# Nanobody variants against an HNH domain-containing protein

Target, an HNH domain-containing protein or one domain of it: MTFRNKKLLDIARGQACVMCGNQDDTVVAAHSNLLEHGKGRGLKAHDGMHAWLCYVCHTEYDQGNKMDKAERREYILTAICKTYMELWNKELIGVK

Starting nanobody (VHH): EVQLVESGGGVVQPGGSLRLSCAASGSITNPDGGAWYRQAPGKQRELVALIFKYGSTYSADSVKGRFTISRVNAKDTVYLQMNSLRPEDTALYYCYMDEWANFISNQYWGQGTLVTVSS

A model of the two together, with the target as the first chain:
Amino acid sequence: MTFRNKKLLDIARGQACVMCGNQDDTVVAAHSNLLEHGKGRGLKAHDGMHAWLCYVCHTEYDQGNKMDKAERREYILTAICKTYMELWNKELIGVK
Amino acid sequence: EVQLVESGGGVVQPGGSLRLSCAASGSITNPDGGAWYRQAPGKQRELVALIFKYGSTYSADSVKGRFTISRVNAKDTVYLQMNSLRPEDTALYYCYMDEWANFISNQYWGQGTLVTVSS
Repeated sequence: MTFRNKKLLDIARGQACVMCGNQDDTVVAAHSNLLEHGKGRGLKAHDGMHAWLCYVCHTEYDQGNKMDKAERREYILTAICKTYMELWNKELIGVK
Repeated sequence: EVQLVESGGGVVQPGGSLRLSCAASGSITNPDGGAWYRQAPGKQRELVALIFKYGSTYSADSVKGRFTISRVNAKDTVYLQMNSLRPEDTALYYCYMDEWANFISNQYWGQGTLVTVSS
């Protein structure tokens, strides 16, 4: 079952991009494009597999041609980890 | 503790060039990328140029073709080459770097270096 949580994704609004620090109105919860994260044709990855990215970084990840497959994988995994730690450090997620 | 120090700002005539440098006072290990931002009085800070870890670059439309960001591999120094400067480029220019190590994400901002483009 694909994990979906709209509140988790909505938190990204107003946050800084974890990869470049840009904090403008373009920052969104950008989903991973990795299949092991639940990505499919017409299906976004699990909502937990997202990163706070501004338009520039999101576009480079989704549509850029400068990263090979391994570099793209490392990029999004790093961004997800940074986002997770920001969520935790800001006390936006926790363990019940 | 890491601090970023910008240099290379100053007063220059329209059409002139400046090269900004940003160096870390400490050691940054495995930086994910670097960027230059600017803020003119009364305006919001805006992204000017970005260099990704893997070498690709972005420049804002307002400076595309005139400003080039670069970095020497394995160095914690980022440059902004500014050519064909215009009065509207007058602003305080800030560098940004971050590092990612052991699930610690540290974001560093410089103090800014002033660029004034005027006759």

The site combined a target loop around Met19 and Cys20, a helical patch from Val56 to Glu60, the Lys66–Met67 loop, and a helix bearing Glu74, Tyr75, Thr78 and Lys82. All structures and binding outcomes here were computed, and none was measured. Numbering is sequential along each chain and follows no antibody scheme. Replacements were always in the nanobody, each variant being built on the running best, initially the starting design.

## 1. Lys53Tyr and Tyr58Gln

With Lys53Tyr and Tyr58Gln, the variant was predicted to bind far less strongly than the running best. In CDR2, Lys53 had formed a salt bridge with target Glu74, and Tyr58 had rested against target Val56. The variant could not be placed reliably, perhaps because it gave up both a positive charge and a ring.

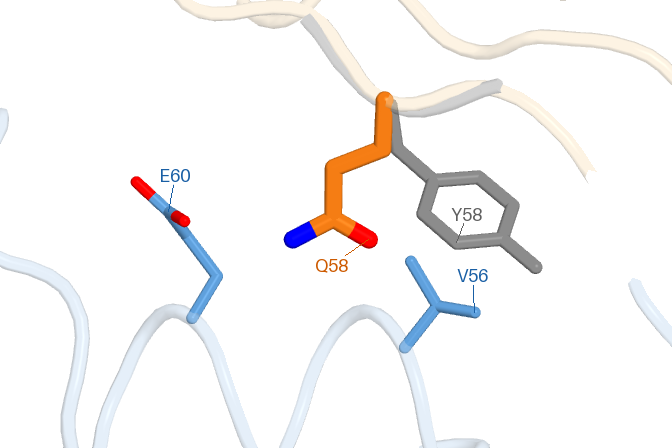
Tyr58Gln laid onto the earlier pose near target Val56 and Glu60, with the old side chain gray, the new one orange and target residues blue. Throughout, dashed lines are the polar contacts of just the one model drawn; the text goes by what most predictions agree on, which may be fewer bonds.

## 2. Tyr54Ser and Asp98Gln

Tyr54Ser with Asp98Gln gave a large loss of predicted affinity. Tyr54 in CDR2 had covered target Met67, while Asp98 in CDR3 had paired with target Lys82. No dependable pose emerged. Serine offers little surface to a methionine, although the two effects could not be separated.

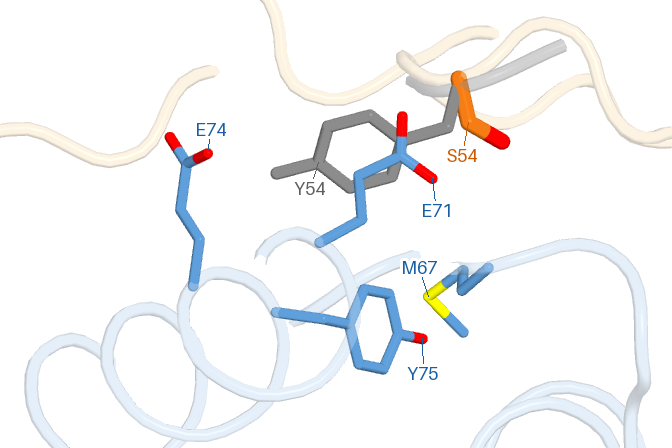
Tyr54Ser overlaid on the earlier pose, with target Met67, Glu71, Glu74 and Tyr75.

## 3. Asp32Glu and Ser105Asp

Per the model, Asp32Glu with Ser105Asp probably lowered affinity sharply. Asp32 in CDR1 had touched target Met19 and formed a salt bridge with Lys82, which CDR3's Ser105 also contacted. The pose became uncertain, so extra negative charge near that lysine was evidently not sufficient.

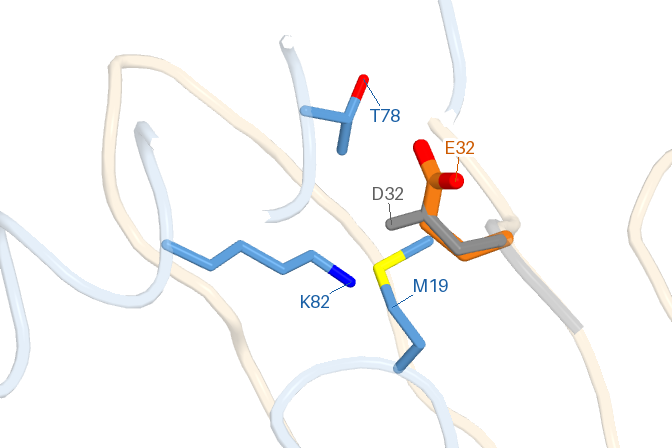
Asp32Glu overlaid on the earlier pose, with target Met19, Thr78 and Lys82.

## 4. Asp32Glu, Phe52Ile and Tyr96Asn

The predicted effect of Asp32Glu, Phe52Ile and Tyr96Asn on binding was strongly unfavorable. Phe52 in CDR2 had lain against target Cys57, Glu60 and Tyr75. Tyr96 in CDR3 had covered target Cys20 and Gly21, hydrogen bonding to the latter's backbone. Losing both rings may explain the unsettled pose, but Asp32Glu could also have contributed.

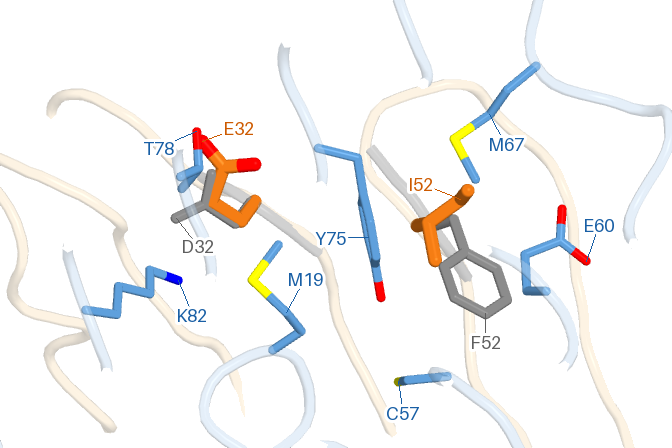
Phe52Ile and Asp32Glu overlaid on the earlier pose, with target Met19, Cys57, Glu60, Tyr75 and Lys82 among the residues drawn.

## 5. Ser56Gly and Asp98Asn

With Ser56Gly and Asp98Asn, the variant was predicted to bind more strongly than the running best. In CDR2, Ser56 had hydrogen bonded to target Glu60 and contacted Lys66, whereas glycine only grazed Lys66. Asn98 traded the salt bridge with target Lys82 for a hydrogen bond to the Met19 backbone. Unlike aspartate, an amide can donate to a backbone carbonyl, which may have suited this loop.

Nanobody Leu47 also reached target Val56, and Phe52 shifted from target Cys57 to Lys66. Both replacements were carried forward, their separate contributions unknown.

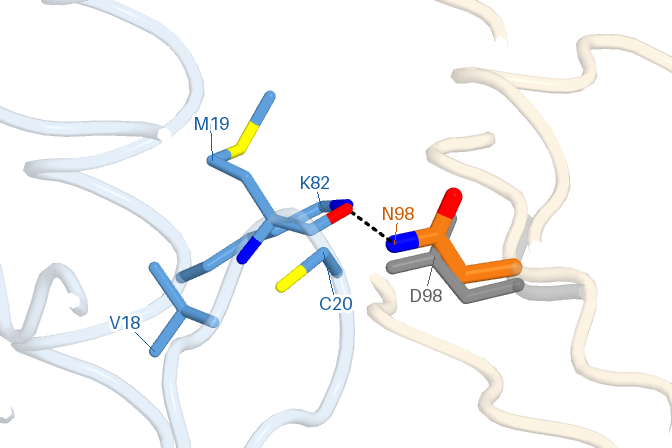
Asp98Asn with target Val18, Met19, Cys20 and Lys82.

## 6. Glu99Pro and Trp100Glu

Glu99Pro with Trp100Glu, both in CDR3, reduced predicted affinity. Pro99 made a backbone hydrogen bond to target Lys82, which Glu99 had only brushed. However, Trp100's packing against target Thr78, Cys81 and Lys82 vanished, and Glu100 sat close to the like-charged target Glu74. Lost packing and repulsion plausibly outweighed the new bond. Nanobody Leu47, Phe52 and Ser105 also lost contacts.

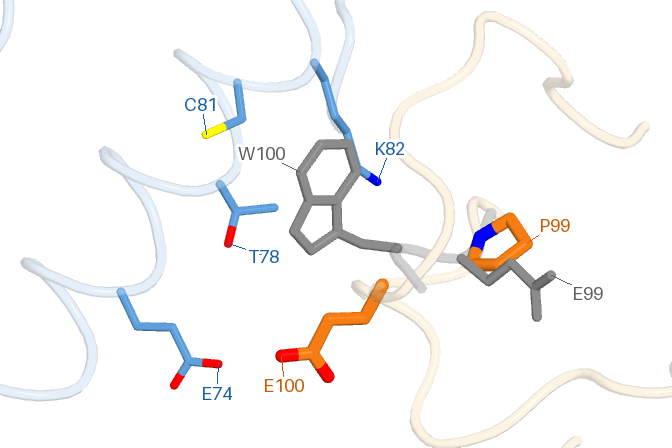
Trp100Glu and Glu99Pro with target Glu74, Thr78, Cys81 and Lys82.

## 7. Gly56Asp and Tyr58Gly

Gly56Asp with Tyr58Gly probably weakened binding greatly, according to the model, which found no trustworthy pose. Glycine removed the ring that had covered target Val56. Asp56 may have put a negative charge too near target Glu60, the former partner of Ser56.

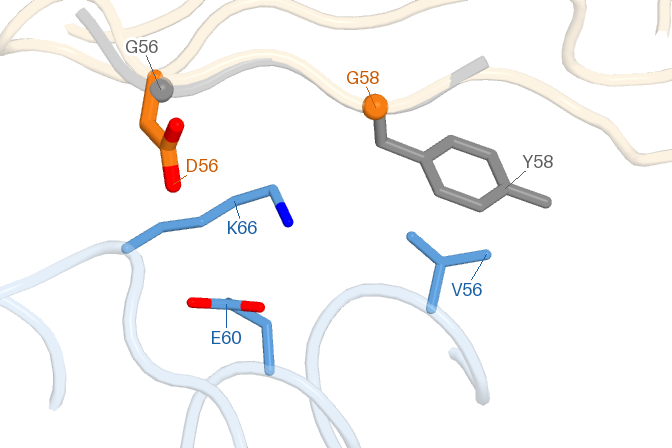
Gly56Asp and Tyr58Gly overlaid on the earlier pose, with target Val56, Glu60 and Lys66.

## 8. Pro31Ile, Tyr54Ala and Asn106Ser

Pro31Ile, Tyr54Ala and Asn106Ser had an unfavorable predicted effect on binding. Positions 31 (CDR1) and 106 (CDR3) had no lasting target contact before or after. In the running best, Tyr54 lay against target Met67 and Glu71 and hydrogen bonded to Glu74. Alanine kept only the Glu71 contact, making it the likeliest cause, and Phe52 also lost target Lys66.

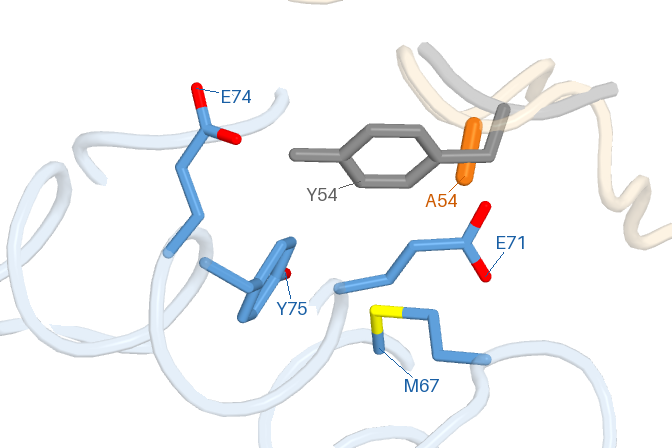
Tyr54Ala with target Met67, Glu71, Glu74 and Tyr75.

## 9. Asp32Glu and Gly56Asp

The variant with Asp32Glu and Gly56Asp was expected to bind far less strongly than the running best. Its pose was unreliable, leaving the fate of the salt bridge from position 32 to target Lys82 unknown. Both replacements had appeared in earlier large predicted losses, so either the longer acid at 32 or the new charge at 56 could have been responsible.

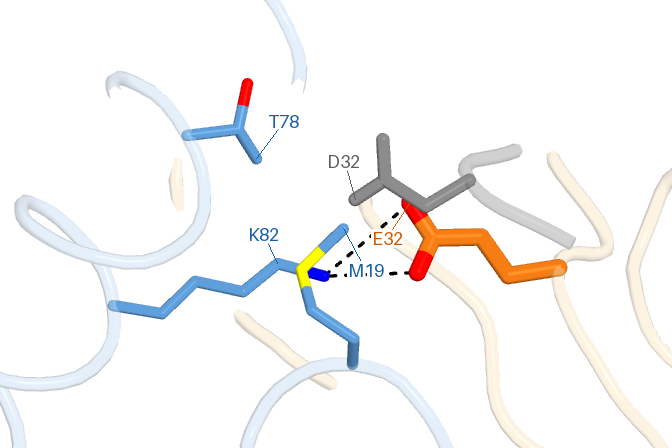
Asp32Glu with target Met19, Thr78 and Lys82.

## 10. Leu50Ile and Ser105Glu

Leu50Ile with Ser105Glu brought a steep drop in predicted affinity and no convincing pose. Leu50 in CDR2 had sat against target Cys20, where isoleucine's branching closer to the backbone may have fitted poorly. As in variant 3, an acid at 105 brought no evident benefit from the nearby target Lys82.

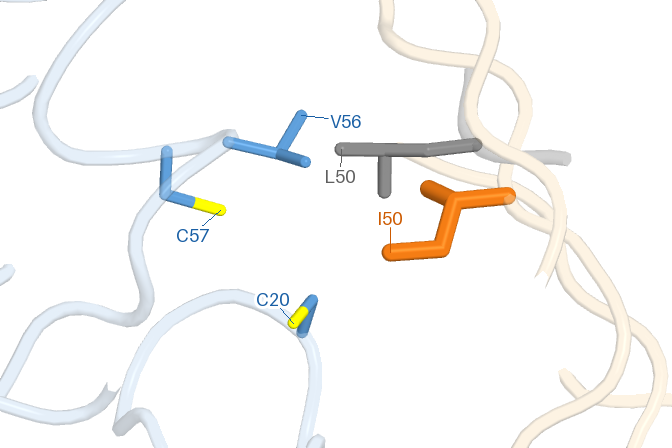
Leu50Ile with target Cys20, Val56 and Cys57.

## 11. Tyr54Leu and Ser105Thr

Per the model, Tyr54Leu with Ser105Thr probably cut affinity severely, and the pose was left in doubt. Leucine is hydrophobic but lacks tyrosine's flat face and a hydroxyl for target Glu74. Threonine added bulk beside target Lys82, which may also have mattered.

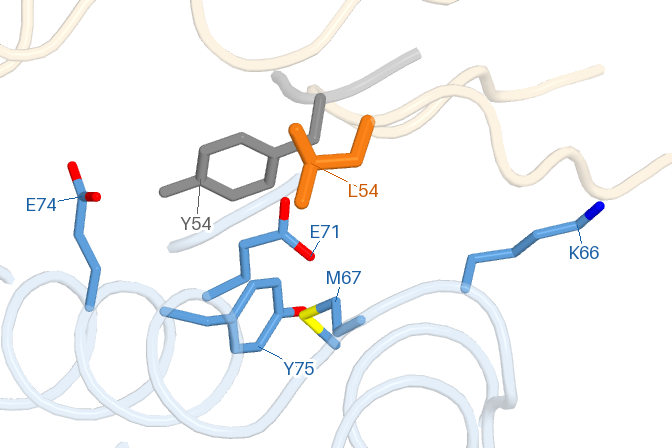
Tyr54Leu with target Lys66, Met67, Glu71, Glu74 and Tyr75.

## 12. Gly33Val and Tyr54Ala

The computed effect of Gly33Val with Tyr54Ala on binding was highly unfavorable. Gly33 in CDR1 had made no stable target contact, while alanine again removed the ring that met target Met67 and Glu71. Without a reliable pose, the valine's role could not be judged.

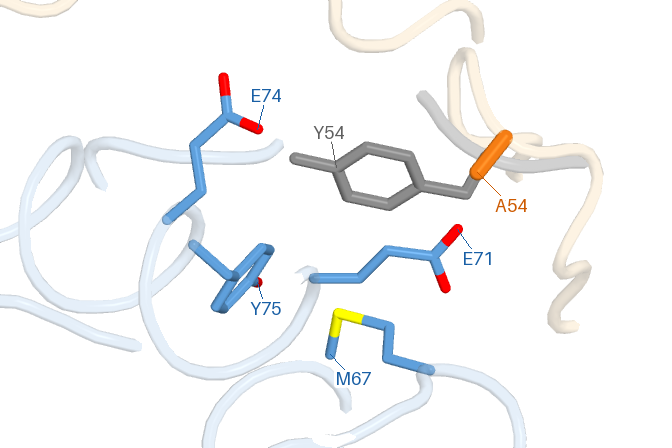
Tyr54Ala overlaid on the earlier pose, with target Met67, Glu71, Glu74 and Tyr75.

## 13. Asp32Ile, Gly33Val and Glu99Asp

With Asp32Ile, Gly33Val and Glu99Asp, the variant was predicted to bind more strongly than the running best. Ile32 gave up the salt bridge with target Lys82 and nestled against Met19 and Thr78, while Val33 reached Met19 and Cys20. Asp99 hydrogen bonded to target Lys82 through its backbone. Covering the nonpolar, sulfur-containing side chains plausibly repaid the lost charge pair, though no replacement was isolated.

Nanobody Leu50, Phe52 and Tyr54 gained contacts with target Val56, Cys57 and Tyr75 respectively, while those of Leu47 with Val56 and Phe52 with Lys66 lapsed. All three replacements were carried forward. Val33 was thus acceptable here, casting suspicion on Tyr54Ala in variant 12.

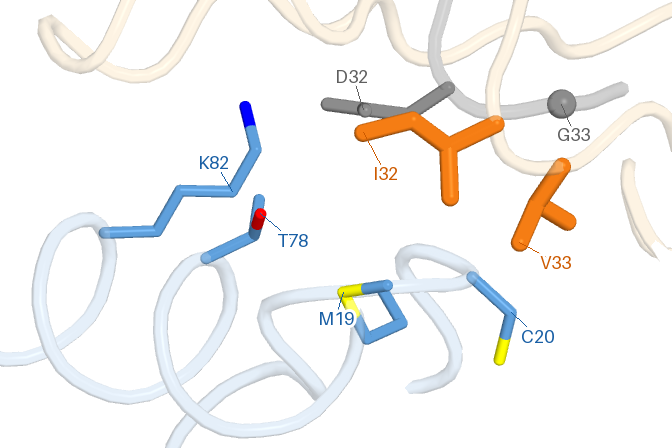
Asp32Ile and Gly33Val with target Met19, Cys20, Thr78 and Lys82.

## 14. Ile28Leu and Ala101Asp

Ile28Leu with Ala101Asp produced a gain in predicted affinity. Neither position, in CDR1 and CDR3 respectively, touched the target consistently before or after. Nanobody Asn30 nevertheless gained a hydrogen bond to target Glu74, and Ile32 reached target Tyr75. An indirect adjustment of CDR1 was possible, but the contacts did not reveal how. Both replacements were carried forward.

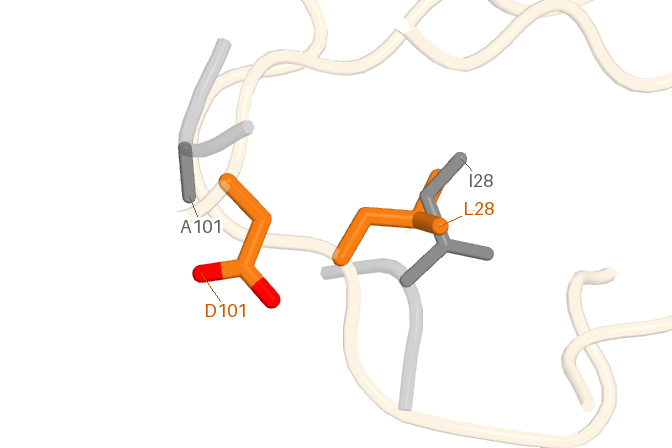
Ile28Leu and Ala101Asp, with no target residue near enough to draw.

## 15. Tyr54Ala and Ser105Gly

The model indicated that Tyr54Ala with Ser105Gly probably lowered affinity greatly. By now Tyr54 met target Met67, Glu71, Glu74 and Tyr75, and Ser105 hydrogen bonded to target Lys82. Trimming both side chains likely removed support at two separate places, and no credible pose remained.

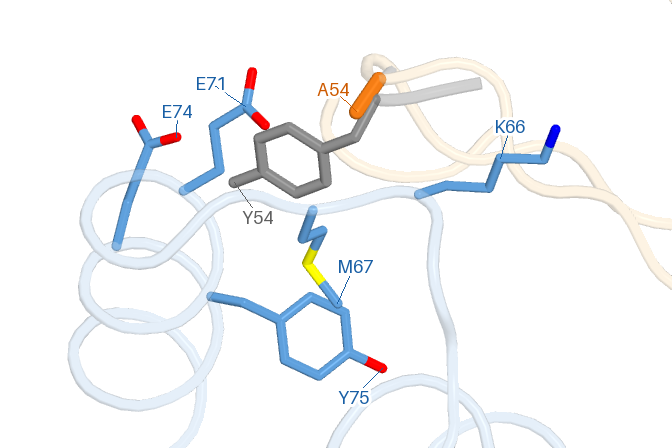
Tyr54Ala overlaid on the earlier pose, with target Lys66, Met67, Glu71, Glu74 and Tyr75.

## 16. Lys53Arg and Asp99Glu

Lys53Arg with Asp99Glu had a strongly unfavorable predicted effect on binding. Arg53 kept the salt bridge with target Glu74, Glu99 kept the backbone bond to target Lys82, and nanobody Asn98 added bonds to Lys82 and the Val18 backbone. However, Asn30 lost target Glu74, and Ile32 lost target Tyr75 and Thr78. The larger side chains may have displaced CDR1 despite preserving both charges.

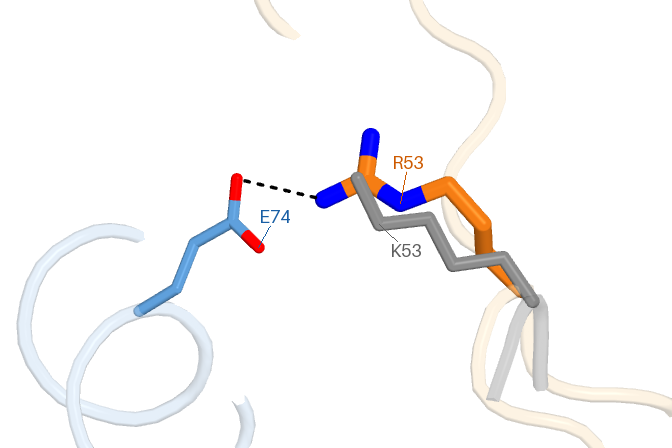
Lys53Arg with target Glu74.

## 17. Thr29Ser, Tyr54Ala and Asn106Ser

The variant with Thr29Ser, Tyr54Ala and Asn106Ser was predicted to bind much more weakly than the running best, with no settled pose. Thr29 in CDR1 had lacked a regular target contact, and Asn106 had only skimmed target Lys82. Losing Tyr54's packing and hydrogen bond was therefore the simplest explanation.

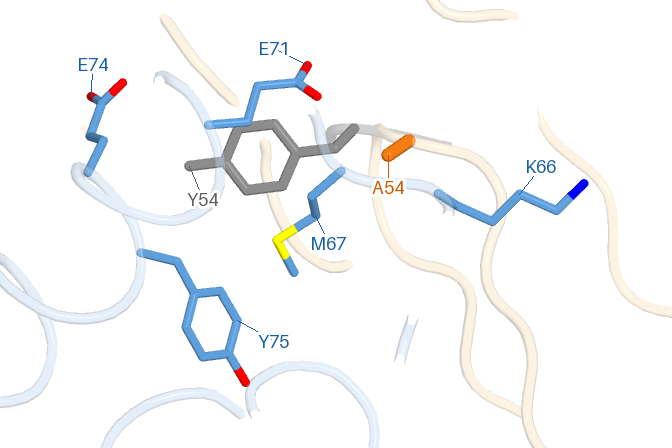
Tyr54Ala with target Lys66, Met67, Glu71, Glu74 and Tyr75.

## 18. Tyr54Ala and Asp99Glu

Tyr54Ala with Asp99Glu caused a large fall in predicted affinity, and the complex could not be modelled reliably. Asp99 had bonded to target Lys82 through its backbone, which Glu99 could also do in variant 16. The missing tyrosine was again the stronger suspect, although both variants with Asp99Glu fared poorly.

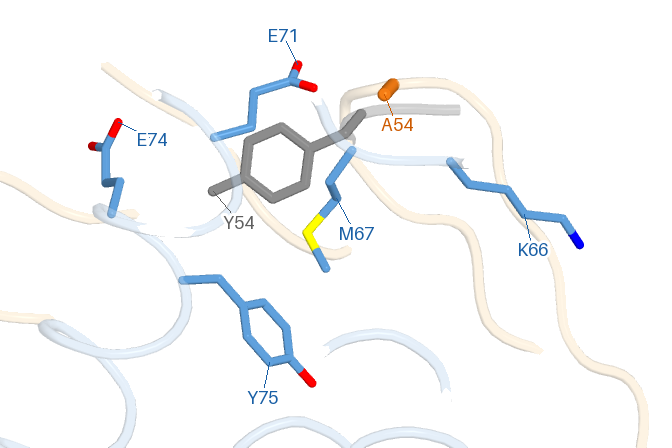
Tyr54Ala among target Lys66, Met67, Glu71, Glu74 and Tyr75.

## 19. Phe52Leu and Tyr96Phe

Per the model, Phe52Leu with Tyr96Phe probably reduced affinity drastically. Phe52 had spanned target Cys57, Glu60 and Tyr75, while Tyr96 covered target Met19, Cys20 and Gly21 and hydrogen bonded to the Met19 backbone. Losing the ring at 52, the hydroxyl at 96, or both may explain why no firm pose emerged.

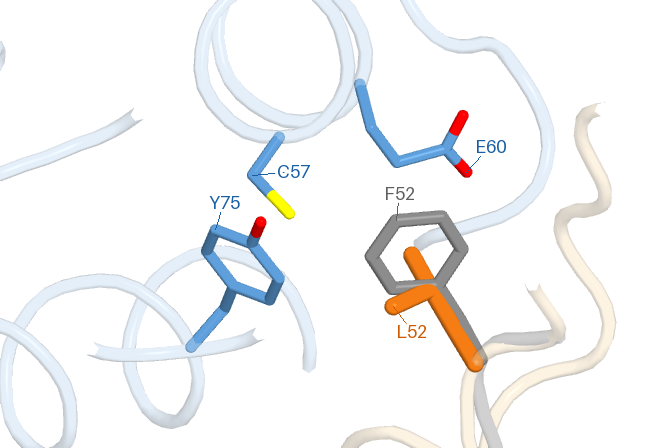
Phe52Leu overlaid on the earlier pose, with target Cys57, Glu60 and Tyr75.

## The best design and what the target favored

Variant 14 was the best overall, with a confidently modelled interface and far stronger predicted binding than the starting design. It carried Ile28Leu, Asp32Ile, Gly33Val, Ser56Gly, Asp98Asn, Glu99Asp and Ala101Asp.

Final sequence: EVQLVESGGGVVQPGGSLRLSCAASGSLTNPIVGAWYRQAPGKQRELVALIFKYGGTYSADSVKGRFTISRVNAKDTVYLQMNSLRPEDTALYYCYMNDWDNFISNQYWGQGTLVTVSS

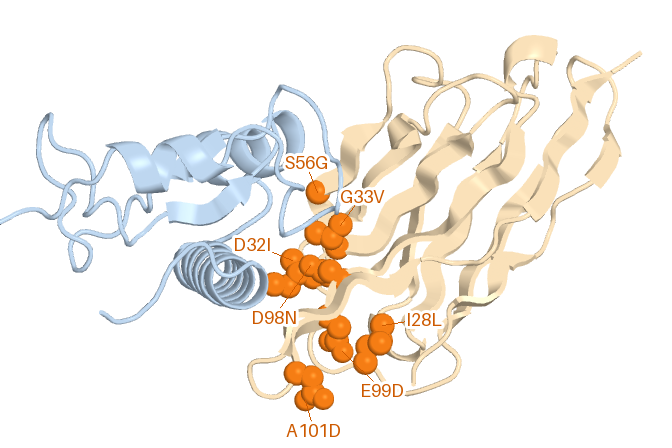
The final complex, with the target pale blue, the nanobody pale orange and side chains differing from the start as orange spheres.

The predictions favored nonpolar cover for target Met19 and Cys20, supplied by nanobody Ile32, Val33 and Leu50, with Tyr96, Asn98 and framework Tyr37 hydrogen bonding to that loop's backbone. They favored aromatic rings against the helices: Phe52 at target Cys57 and Tyr75, Tyr54 at Met67 through Tyr75, Tyr58 at Val56, and Trp100 at Thr78 through Met85. Target Glu74 was served by nanobody Lys53, Asn30 and Tyr54, while target Lys82 took hydrogen bonds from Ser105 and the Asp99 backbone, without needing the original salt bridges.

Because replacements always came in groups, the cautions apply most firmly to those combinations. The predictions argued against shrinking the aromatic residues, especially Tyr54, against new acids at 56, 100 or 105, and against assuming that conservative changes such as Asp32Glu, Leu50Ile or Lys53Arg would be harmless.